Reshaping a minibinder against 7,8-dihydroneopterin aldolase

A valine lying right beside a glutamate, one greasy and the other charged, marks the patch of bacterial 7,8-dihydroneopterin aldolase that concerns us here. The enzyme belongs to the folate biosynthesis pathway, and our binder is a 63-residue miniprotein that faces it with two helices. All structures and binding effects described here are inferred by computation, not observed in experiments.

Target sequence: MAQDSVRLNDIVLFAHLGVSPAEREVGQRIHLDLEVSASLEKASQTDALGDTVNYEAIYRTVESVVEVSRHKLLETLAGDLIRQILKDYPVDAVRVRIRKPNVPFAGSLASAEVELARTR

Starting binder: SNEEAKARETARNLRLRKKYQKELKKLQAMKAKGIGDKADVQRKIDFTKSLIKIINDTLEDLA

Predicted complex (target, then binder):
């Protein structure tokens, strides 16, 4: 497994997620952190865009997956993101954290967060 | 366009706010009259308040 990584931190997107149909209808901002593992040694030597991870393309992939998602669970969205990124990009591993800043119960916390990771 | 999408989302959120403010009033009236299961009605009140908070946050972001 490569030790190098590219991270897209605190991606803010609007998502229609939640166990309740009302929560999915309303939608809310969610925050995502994405880490992909791939060797960056060649790019560090060549300074060529073709030798690194295309993080703009990955960002657009994340946007597209979230836009159409209507899942109940953050875990399901994270799983879909991991599967799509591993399918579309030549990376060795993917880690996703998703934070939901609003909880549907009486409580005081900054966010609920799930983290999923998978190696190719 | 970006401005058109923003206007559509603002209108949607204003409609949703009115809908859930009406629902909250209904639930608060049920609580005051002792109608329904007390814990269940309170849970629905808390949930509806959380939706209104989310809607208000979204409207602030769109402003």
């Amino acid at each position: 497994m490569a030790q190098d990584s590219v991270r897209l931190n605190d991606i803010v997107l609007f998502a229609h997620l939640g166990v309740s149909p009302a929560e999915r209808e309303v939608g809310q901002r969610i925050h995502l952190d994405l880490e992909v593992s791939a060797s960056l040694e060649k790019a560090s030597q060549t300074d060529a865009l073709g030798d690194t991870v295309n993080y703009e393309a990955i960002y657009r992939t994340v946007e597209s997956v979230v836009e159409v998602s209507r899942h109940k669970l953050l875990e399901t969205l994270a799983g879909d993101l991991i599967r799509q990124i591993l399918k579309d990009y030549p990376v060795d591993a993917v880690r996703v954290r998703i934070r939901k800043p609003n909880v549907p119960f009486a409580g005081s916390l900054a966010s609920a967060e799930v983290e999923l990771a998978r190696t190719r | 366009s970006n401005e058109e999408a923003k206007a559509r989302e603002t209108a949607r959120n204003l409609r949703l706010r009115k809908k859930y403010q009406k629902e909250l009033k209904k639930l608060q009236a049920m609580k005051a009259k002792g109608i329904g299961d007390k814990a269940d009605v309170q849970r629905k009140i808390d949930f509806t308040k959380s939706l209104i908070k989310i809607i208000n946050d979204t409207l602030e972001d769109l402003a």

Each round makes one or more swaps in the baseline, the best binder so far, and is judged against it.

Round 1. The swap is tyrosine 20 to methionine, on the binder's first helix, where the ring rests against target Ala22 and Val26 and hydrogen bonds to Glu25. This is expected to reduce affinity, and the baseline stays. The complex can no longer be modelled reliably. Methionine keeps some hydrophobic bulk, but probably cannot replace a flat ring with a polar tip at this mixed surface.

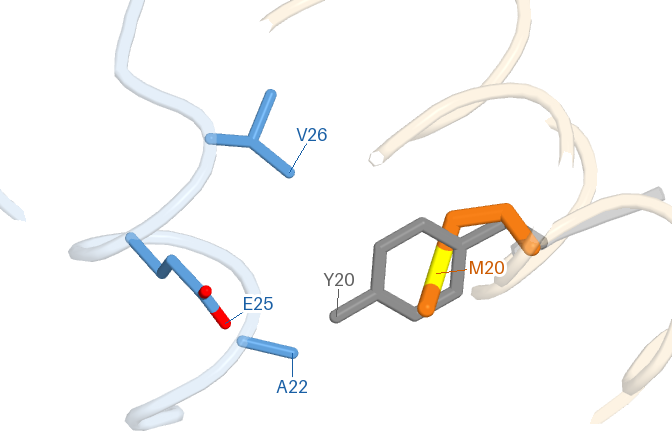
Tyrosine 20 to methionine near target Ala22, Glu25 and Val26, with the old side chain in gray, the new one in orange and target residues in blue. Only one of the repeated predictions is pictured each time, with dashes for its possible hydrogen bonds; a bond that most other predictions lack is treated as absent in the text.

Round 2. On the second helix, leucine 51 to isoleucine is paired with threonine 58 to leucine. Leu51 touches target Ala22, Glu23 and Val26, while Thr58 leans on target Phe14. Affinity is expected to fall, so neither is kept. No dependable binding arrangement emerges. Both swaps alter branching close to the backbone, which could spoil a snug fit, but their effects cannot be separated.

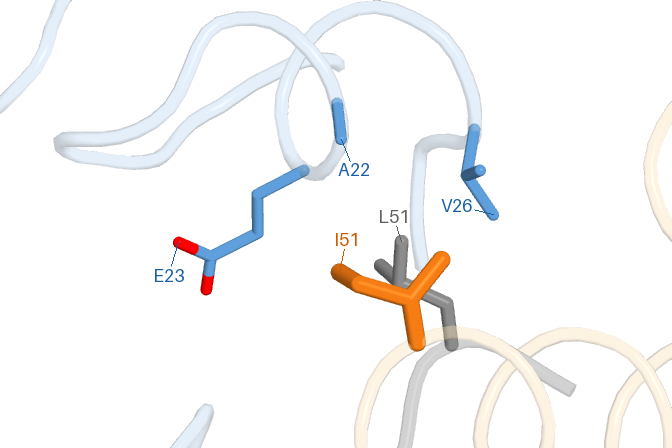
Leucine 51 to isoleucine, with target Ala22, Glu23 and Val26.

Round 3. Next comes lysine 19 to isoleucine, at a first-helix position that forms a salt bridge with target Glu25. A large reduction in affinity is expected, and the swap is dropped. The binder's placement becomes uncertain. Plausibly, a short, branched hydrocarbon is a poor neighbour for a carboxylate that had a flexible, positive partner.

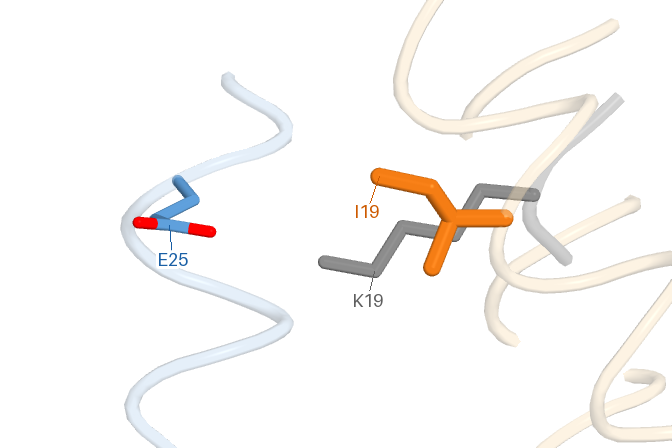
Lysine 19 to isoleucine beside target Glu25.

Round 4. Two second-helix residues change, leucine 51 to threonine and isoleucine 54 to alanine. Leu51 covers target Ala22, Glu23 and Val26, and Ile54 meets Val26, Gln28 and Asn102. The pair is expected to reduce affinity and is set aside. Thr51 retains only Val26, and Ala54 merely grazes the target. Binder Arg12 also loses its hydrogen bond to the Val26 backbone, and binder Asp61 its packing against target Arg29. Together, the smaller side chains probably leave the middle of the interface underfilled.

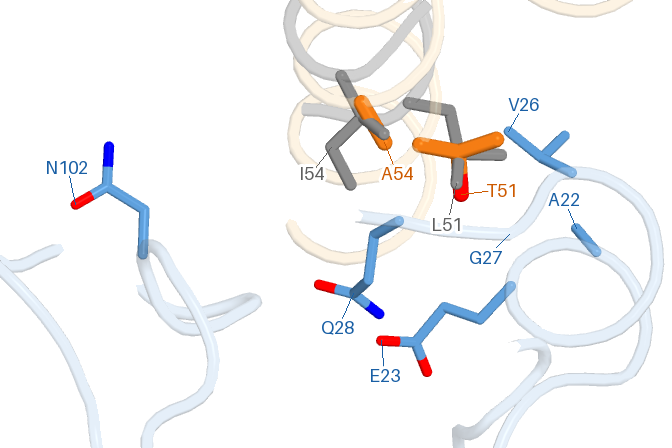
Leucine 51 to threonine and isoleucine 54 to alanine, with target Ala22, Glu23, Val26, Gly27, Gln28 and Asn102.

Round 5. We turn to phenylalanine 47 to asparagine, earlier along the second helix, where the ring contacts target Ser20, Ala22 and Pro104. Expected affinity is about the same, and the baseline stands. Asn47 has no lasting partner, and the binder shifts on the surface. Either the ring contributes little or the shift makes up for its loss.

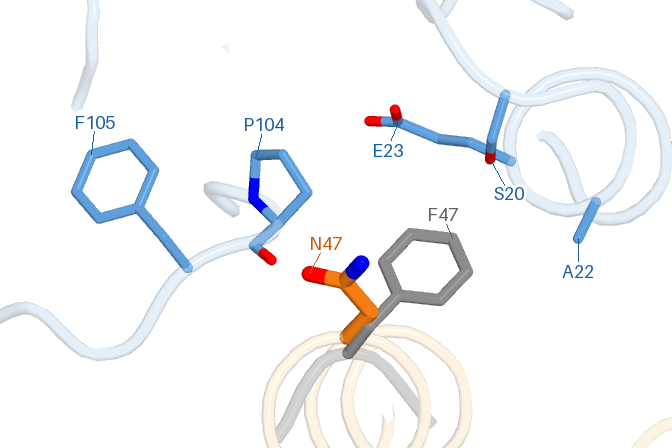
Phenylalanine 47 to asparagine, with target Ser20, Ala22, Glu23, Pro104 and Phe105.

Round 6. Here the swap is leucine 51 to histidine, again at the position touching target Ala22, Glu23 and Val26. It is expected to leave affinity roughly unchanged and is not adopted. The binder docks differently, however, with His51 against target Ser64, Val65 and Val68 and hydrogen bonded to the Ser64 backbone. The tie therefore does not show that histidine suits the original site.

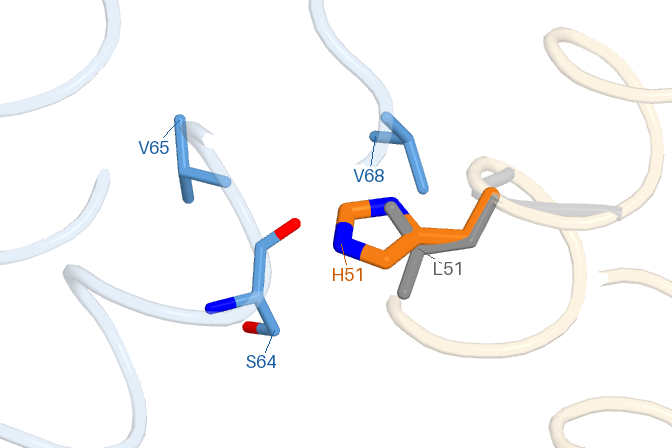
Leucine 51 to histidine near target Ser64, Val65 and Val68, with the old binder superimposed on the new pose.

Round 7. Back on the first helix, we try leucine 16 to threonine, where the leucine lies across target Glu25 and Val26. This is expected to reduce affinity, so leucine stays. The modelling finds no convincing docked arrangement. Threonine is shorter, more polar and less comfortable in a helix, and it likely covers the valine poorly.

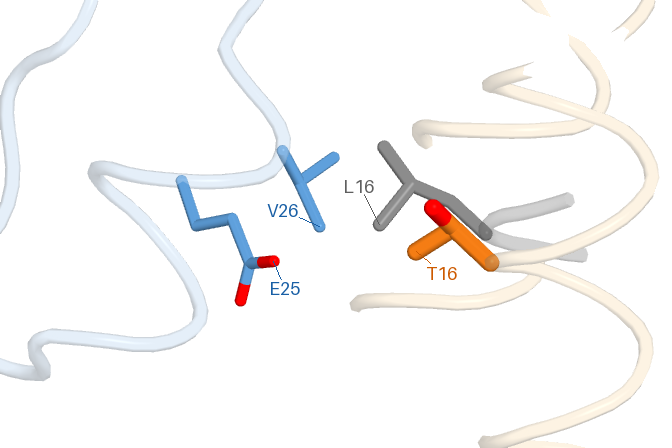
Leucine 16 to threonine, with target Glu25 and Val26.

Round 8. Aspartate 46 to glutamate lengthens a second-helix side chain that only brushes target Ala106. No appreciable change in affinity is expected, and the baseline is retained. Glu46 finds no consistent contact, which suggests that this position lies outside the working interface.

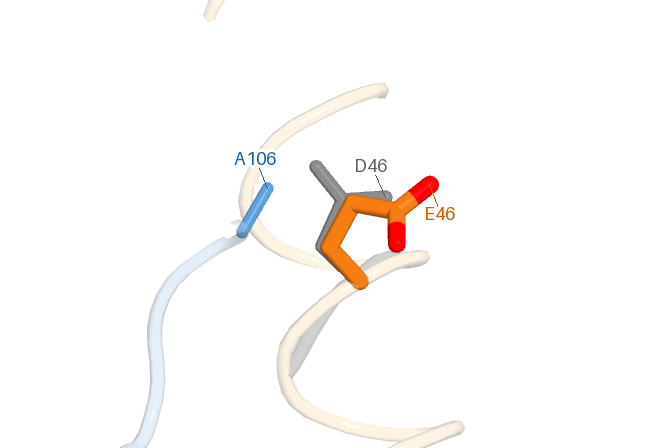
Aspartate 46 to glutamate near target Ala106.

Round 9. Farther along that helix, the swap is aspartate 57 to tyrosine, at a residue in glancing contact with target Asn102. Expected affinity holds about level, and aspartate remains. The tyrosine also just skims Asn102. Binder Ser50 gains contact with target Pro104 while binder Lys53 loses its hydrogen bond to Asn102, changes that may offset each other.

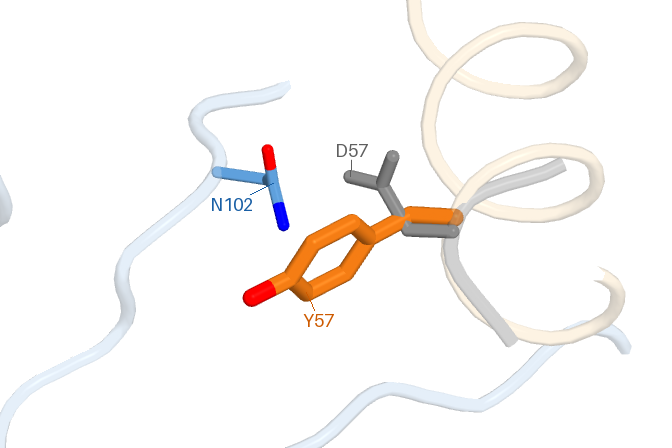
Aspartate 57 to tyrosine beside target Asn102.

Round 10. Serine 50 to tyrosine comes with isoleucine 54 to leucine, both on the second helix. Ser50 scarcely reaches target Val103 and Pro104, while Ile54 sits against Val26, Gln28 and Asn102. The pair is expected to enhance affinity greatly and becomes the baseline. Tyr50 packs against target Glu23 and the loop residues Asn102, Val103 and Pro104, and hydrogen bonds to Glu23. Leu54 keeps the isoleucine's partners, and binder Asp57 gains a hydrogen bond to Asn102, although some packing on Ala22 and Val26 is lost elsewhere. A tyrosine bridging the target's helix and loop is an attractive explanation, but the leucine may share the credit.

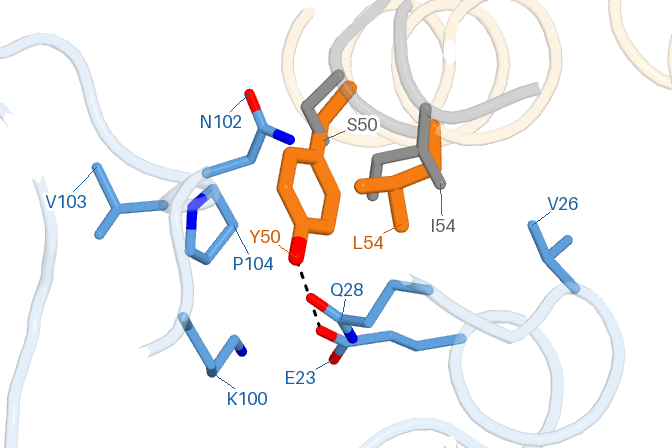
Serine 50 to tyrosine and isoleucine 54 to leucine, with target Glu23, Val26, Gln28, Lys100, Asn102, Val103 and Pro104.

Round 11. Leucine 16 to glutamine and isoleucine 55 to glutamate alter one residue on each helix. Both old side chains touch target Val26, and Leu16 also meets Glu25. Affinity is expected to drop sharply, and both swaps are discarded. The binder relocates, with Gln16 packing against target Glu67 and hydrogen bonding to its backbone, and Glu55 lying on target Val68. Making both of these neighbours of Val26 polar probably removes much of the incentive to bury it.

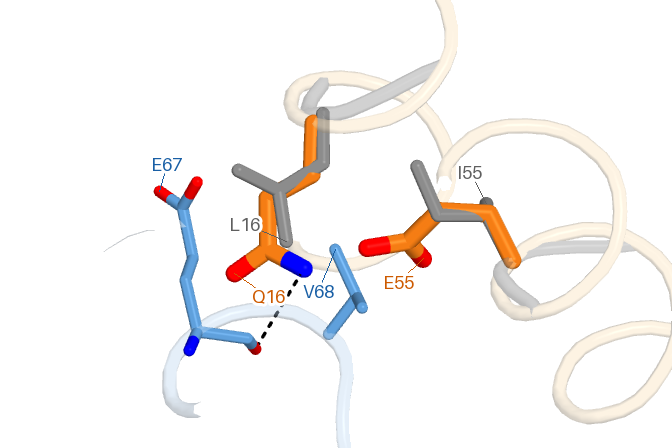
Leucine 16 to glutamine and isoleucine 55 to glutamate near target Glu67 and Val68, with the old binder superimposed on the new pose.

Round 12. We combine arginine 12 to asparagine with leucine 54 to tyrosine. On the first helix, Arg12 hydrogen bonds to the backbone of target Glu25, while Leu54 contacts target Val26, Gln28 and Asn102. These swaps are expected to reduce affinity substantially, so the baseline holds. No trustworthy complex results. Asparagine may be too short to reach the backbone, tyrosine may be too bulky for its space, or both.

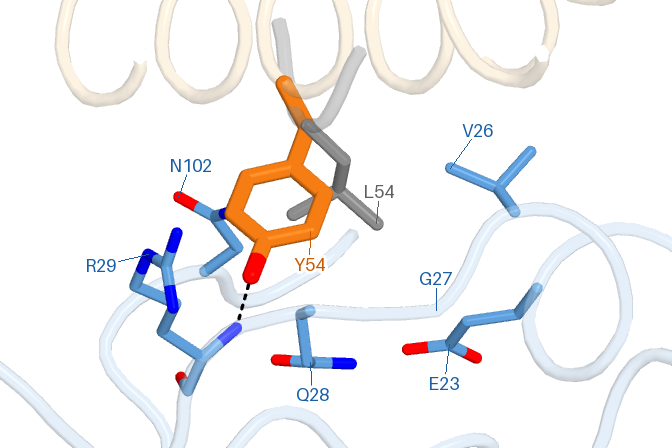
Leucine 54 to tyrosine, with target Glu23, Val26, Gly27, Gln28, Arg29 and Asn102.

Round 13. Near the end of the second helix, aspartate 61 to tryptophan replaces a salt-bridge partner of target Arg29. The swap is expected to enhance affinity and is carried forward. Trp61 spreads over the target's strand residues Val12, Leu13, Phe14 and Arg29, and binder Asp57 takes over the salt bridge. Binder Tyr50 gains a hydrogen bond to target Lys100, binder Lys53 moves its hydrogen bond from Asn102 to the Val103 backbone, and binder Phe47 leaves Pro104. The broad indole likely helps by burying hydrophobic surface while the arginine stays paired.

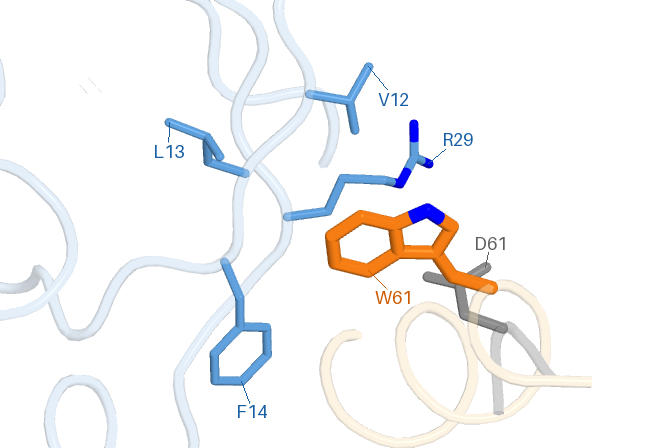
Aspartate 61 to tryptophan, with target Val12, Leu13, Phe14 and Arg29.

Round 14. Lysine 53 to glycine removes a second-helix side chain that lies along target Asn102 and hydrogen bonds to the Val103 backbone. Lower affinity is expected, and lysine is retained. Gly53 makes no steady contact, and binder Asp57 loses its hydrogen bond to Asn102. The hold on the loop probably loosens, and glycine may also destabilize the helix.

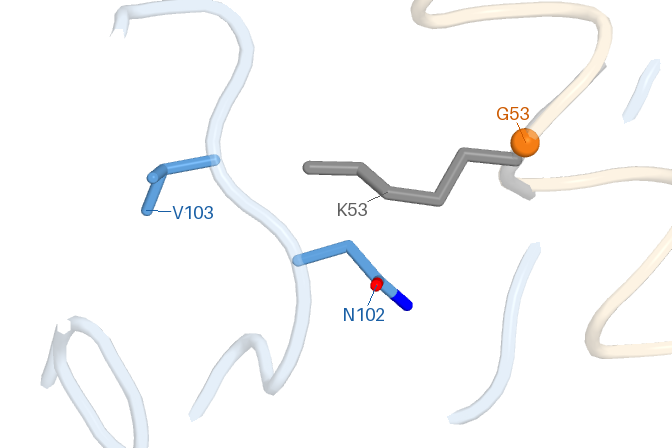
Lysine 53 to glycine, with target Asn102 and Val103.

Round 15. The swap is leucine 54 to phenylalanine, at the position nestled among target Val26, Gln28 and Asn102. It is expected to reduce affinity markedly and is not kept. Phe54 packs only against Gln28. Binder Tyr20 and Leu51 regain some packing, but the links from binder Tyr50, Lys53 and Asp57 to target Lys100, Val103 and Arg29, respectively, disappear. The ring seems too large for this space, which would also fit the tyrosine in round 12.

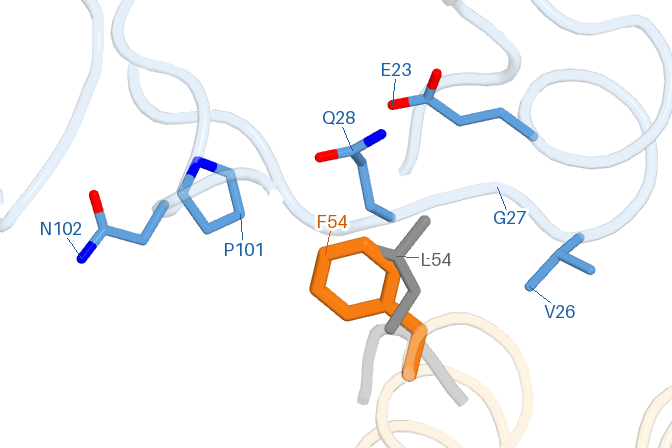
Leucine 54 to phenylalanine, with target Glu23, Val26, Gly27, Gln28, Pro101 and Asn102.

Round 16. Asparagine 13 to glutamine, on the first helix, accompanies phenylalanine 47 to glutamine, on the second. Asn13 has no regular contact, and Phe47 now touches only target Ser20. An enhancement of affinity is expected, making this the new baseline. Gln13 hydrogen bonds to the backbone of target Val26, while Gln47 has no steady partner. Binder Glu9 gains packing on target Phe14, and binder Asp57 on Asn102. Binder Leu54 trades Val26 for Glu23, Lys53 stops packing on Asn102, and Lys19 gives up its salt bridge. Glutamine's extra reach at position 13 may help, though neither swap is tested alone.

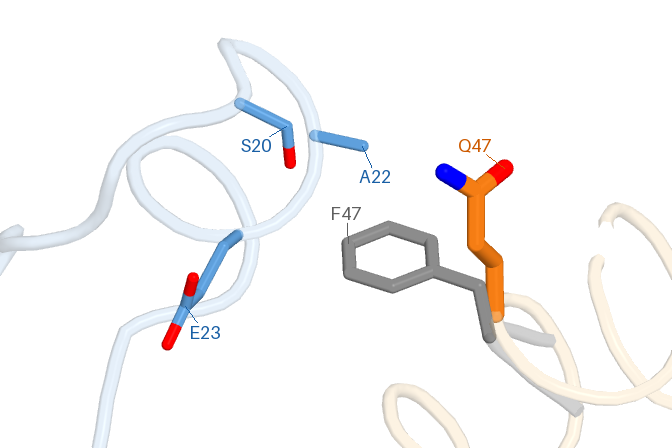
Phenylalanine 47 to glutamine, with target Ser20, Ala22 and Glu23.

Round 17. Glutamate 9 to lysine reverses the charge of a first-helix residue resting on target Phe14. Affinity is expected to stay much the same, and the baseline is unchanged. Lys9 still touches Phe14, while binder Leu16, Lys19 and Tyr20 recover contacts with target Glu25, and binder Arg12 and Leu16 lose theirs with Val26. The sign of the charge appears to matter little here.

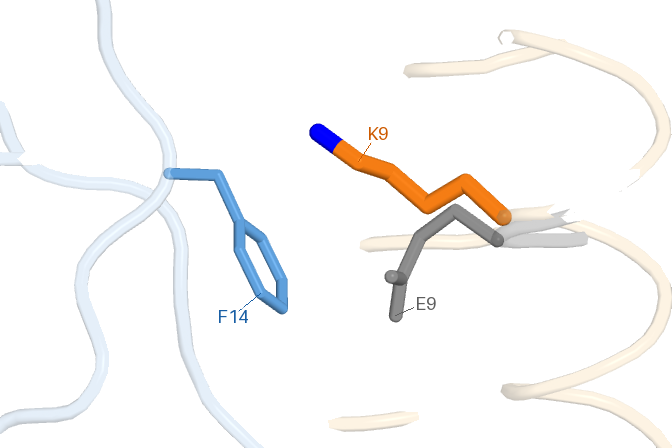
Glutamate 9 to lysine beside target Phe14.

Round 18. Glutamate 9 to valine puts a small hydrophobic residue at the same contact with target Phe14. The expected effect on affinity is negligible, so glutamate stays. Val9 also packs on the ring, and binder Tyr20 and Leu51 pick up target Val26. Phe14 apparently accepts the carbon portion of quite different side chains at this position.

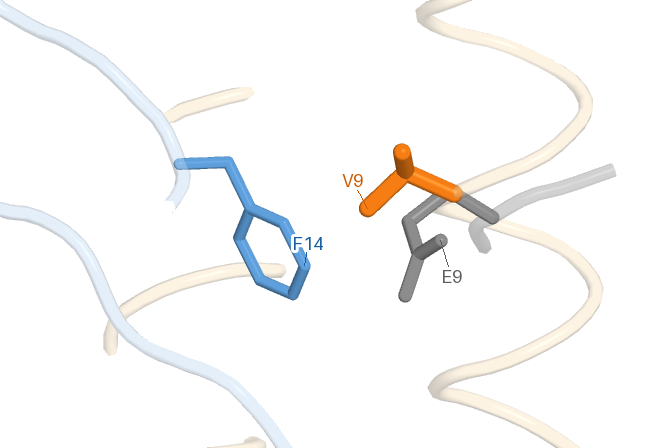
Glutamate 9 to valine beside target Phe14.

The best design overall is the baseline from round 16, which differs from the start by Gln13, Gln47, Tyr50, Leu54 and Trp61. Its interface is modelled with confidence, and its predicted affinity is far higher than that of the starting binder.

Final binder: SNEEAKARETARQLRLRKKYQKELKKLQAMKAKGIGDKADVQRKIDQTKYLIKLINDTLEWLA

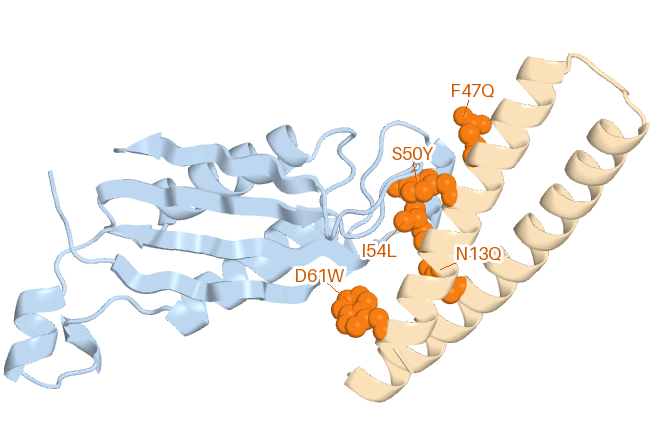
The whole final complex, with the target in pale blue, the binder in pale orange and side chains that differ from the start as orange spheres.

Around target Val26, the predictions favor aliphatic cover from binder Leu16 and Ile55, with the long polar side chains of Arg12 and Gln13 reaching the target backbone. Beside these, they favor leucines at binder positions 51 and 54. Aromatic rings fit on the flanks, with Tyr50 between target Glu23 and the Asn102 to Pro104 loop, and Trp61 on the strand around Phe14. Binder Lys53 and Asp57 supply polar links to that loop and to target Arg29, and Thr58 adds packing on Phe14. Binder positions 9, 46 and 47 appear tolerant of the swaps tried.

The predictions argue against an aromatic ring at binder position 54, glycine at 53, and smaller or polar replacements for the aliphatic residues around target Val26. They also counsel caution with purely hydrophobic replacements for binder Lys19 and Tyr20 near target Glu25, although neither keeps a steady contact in the final design.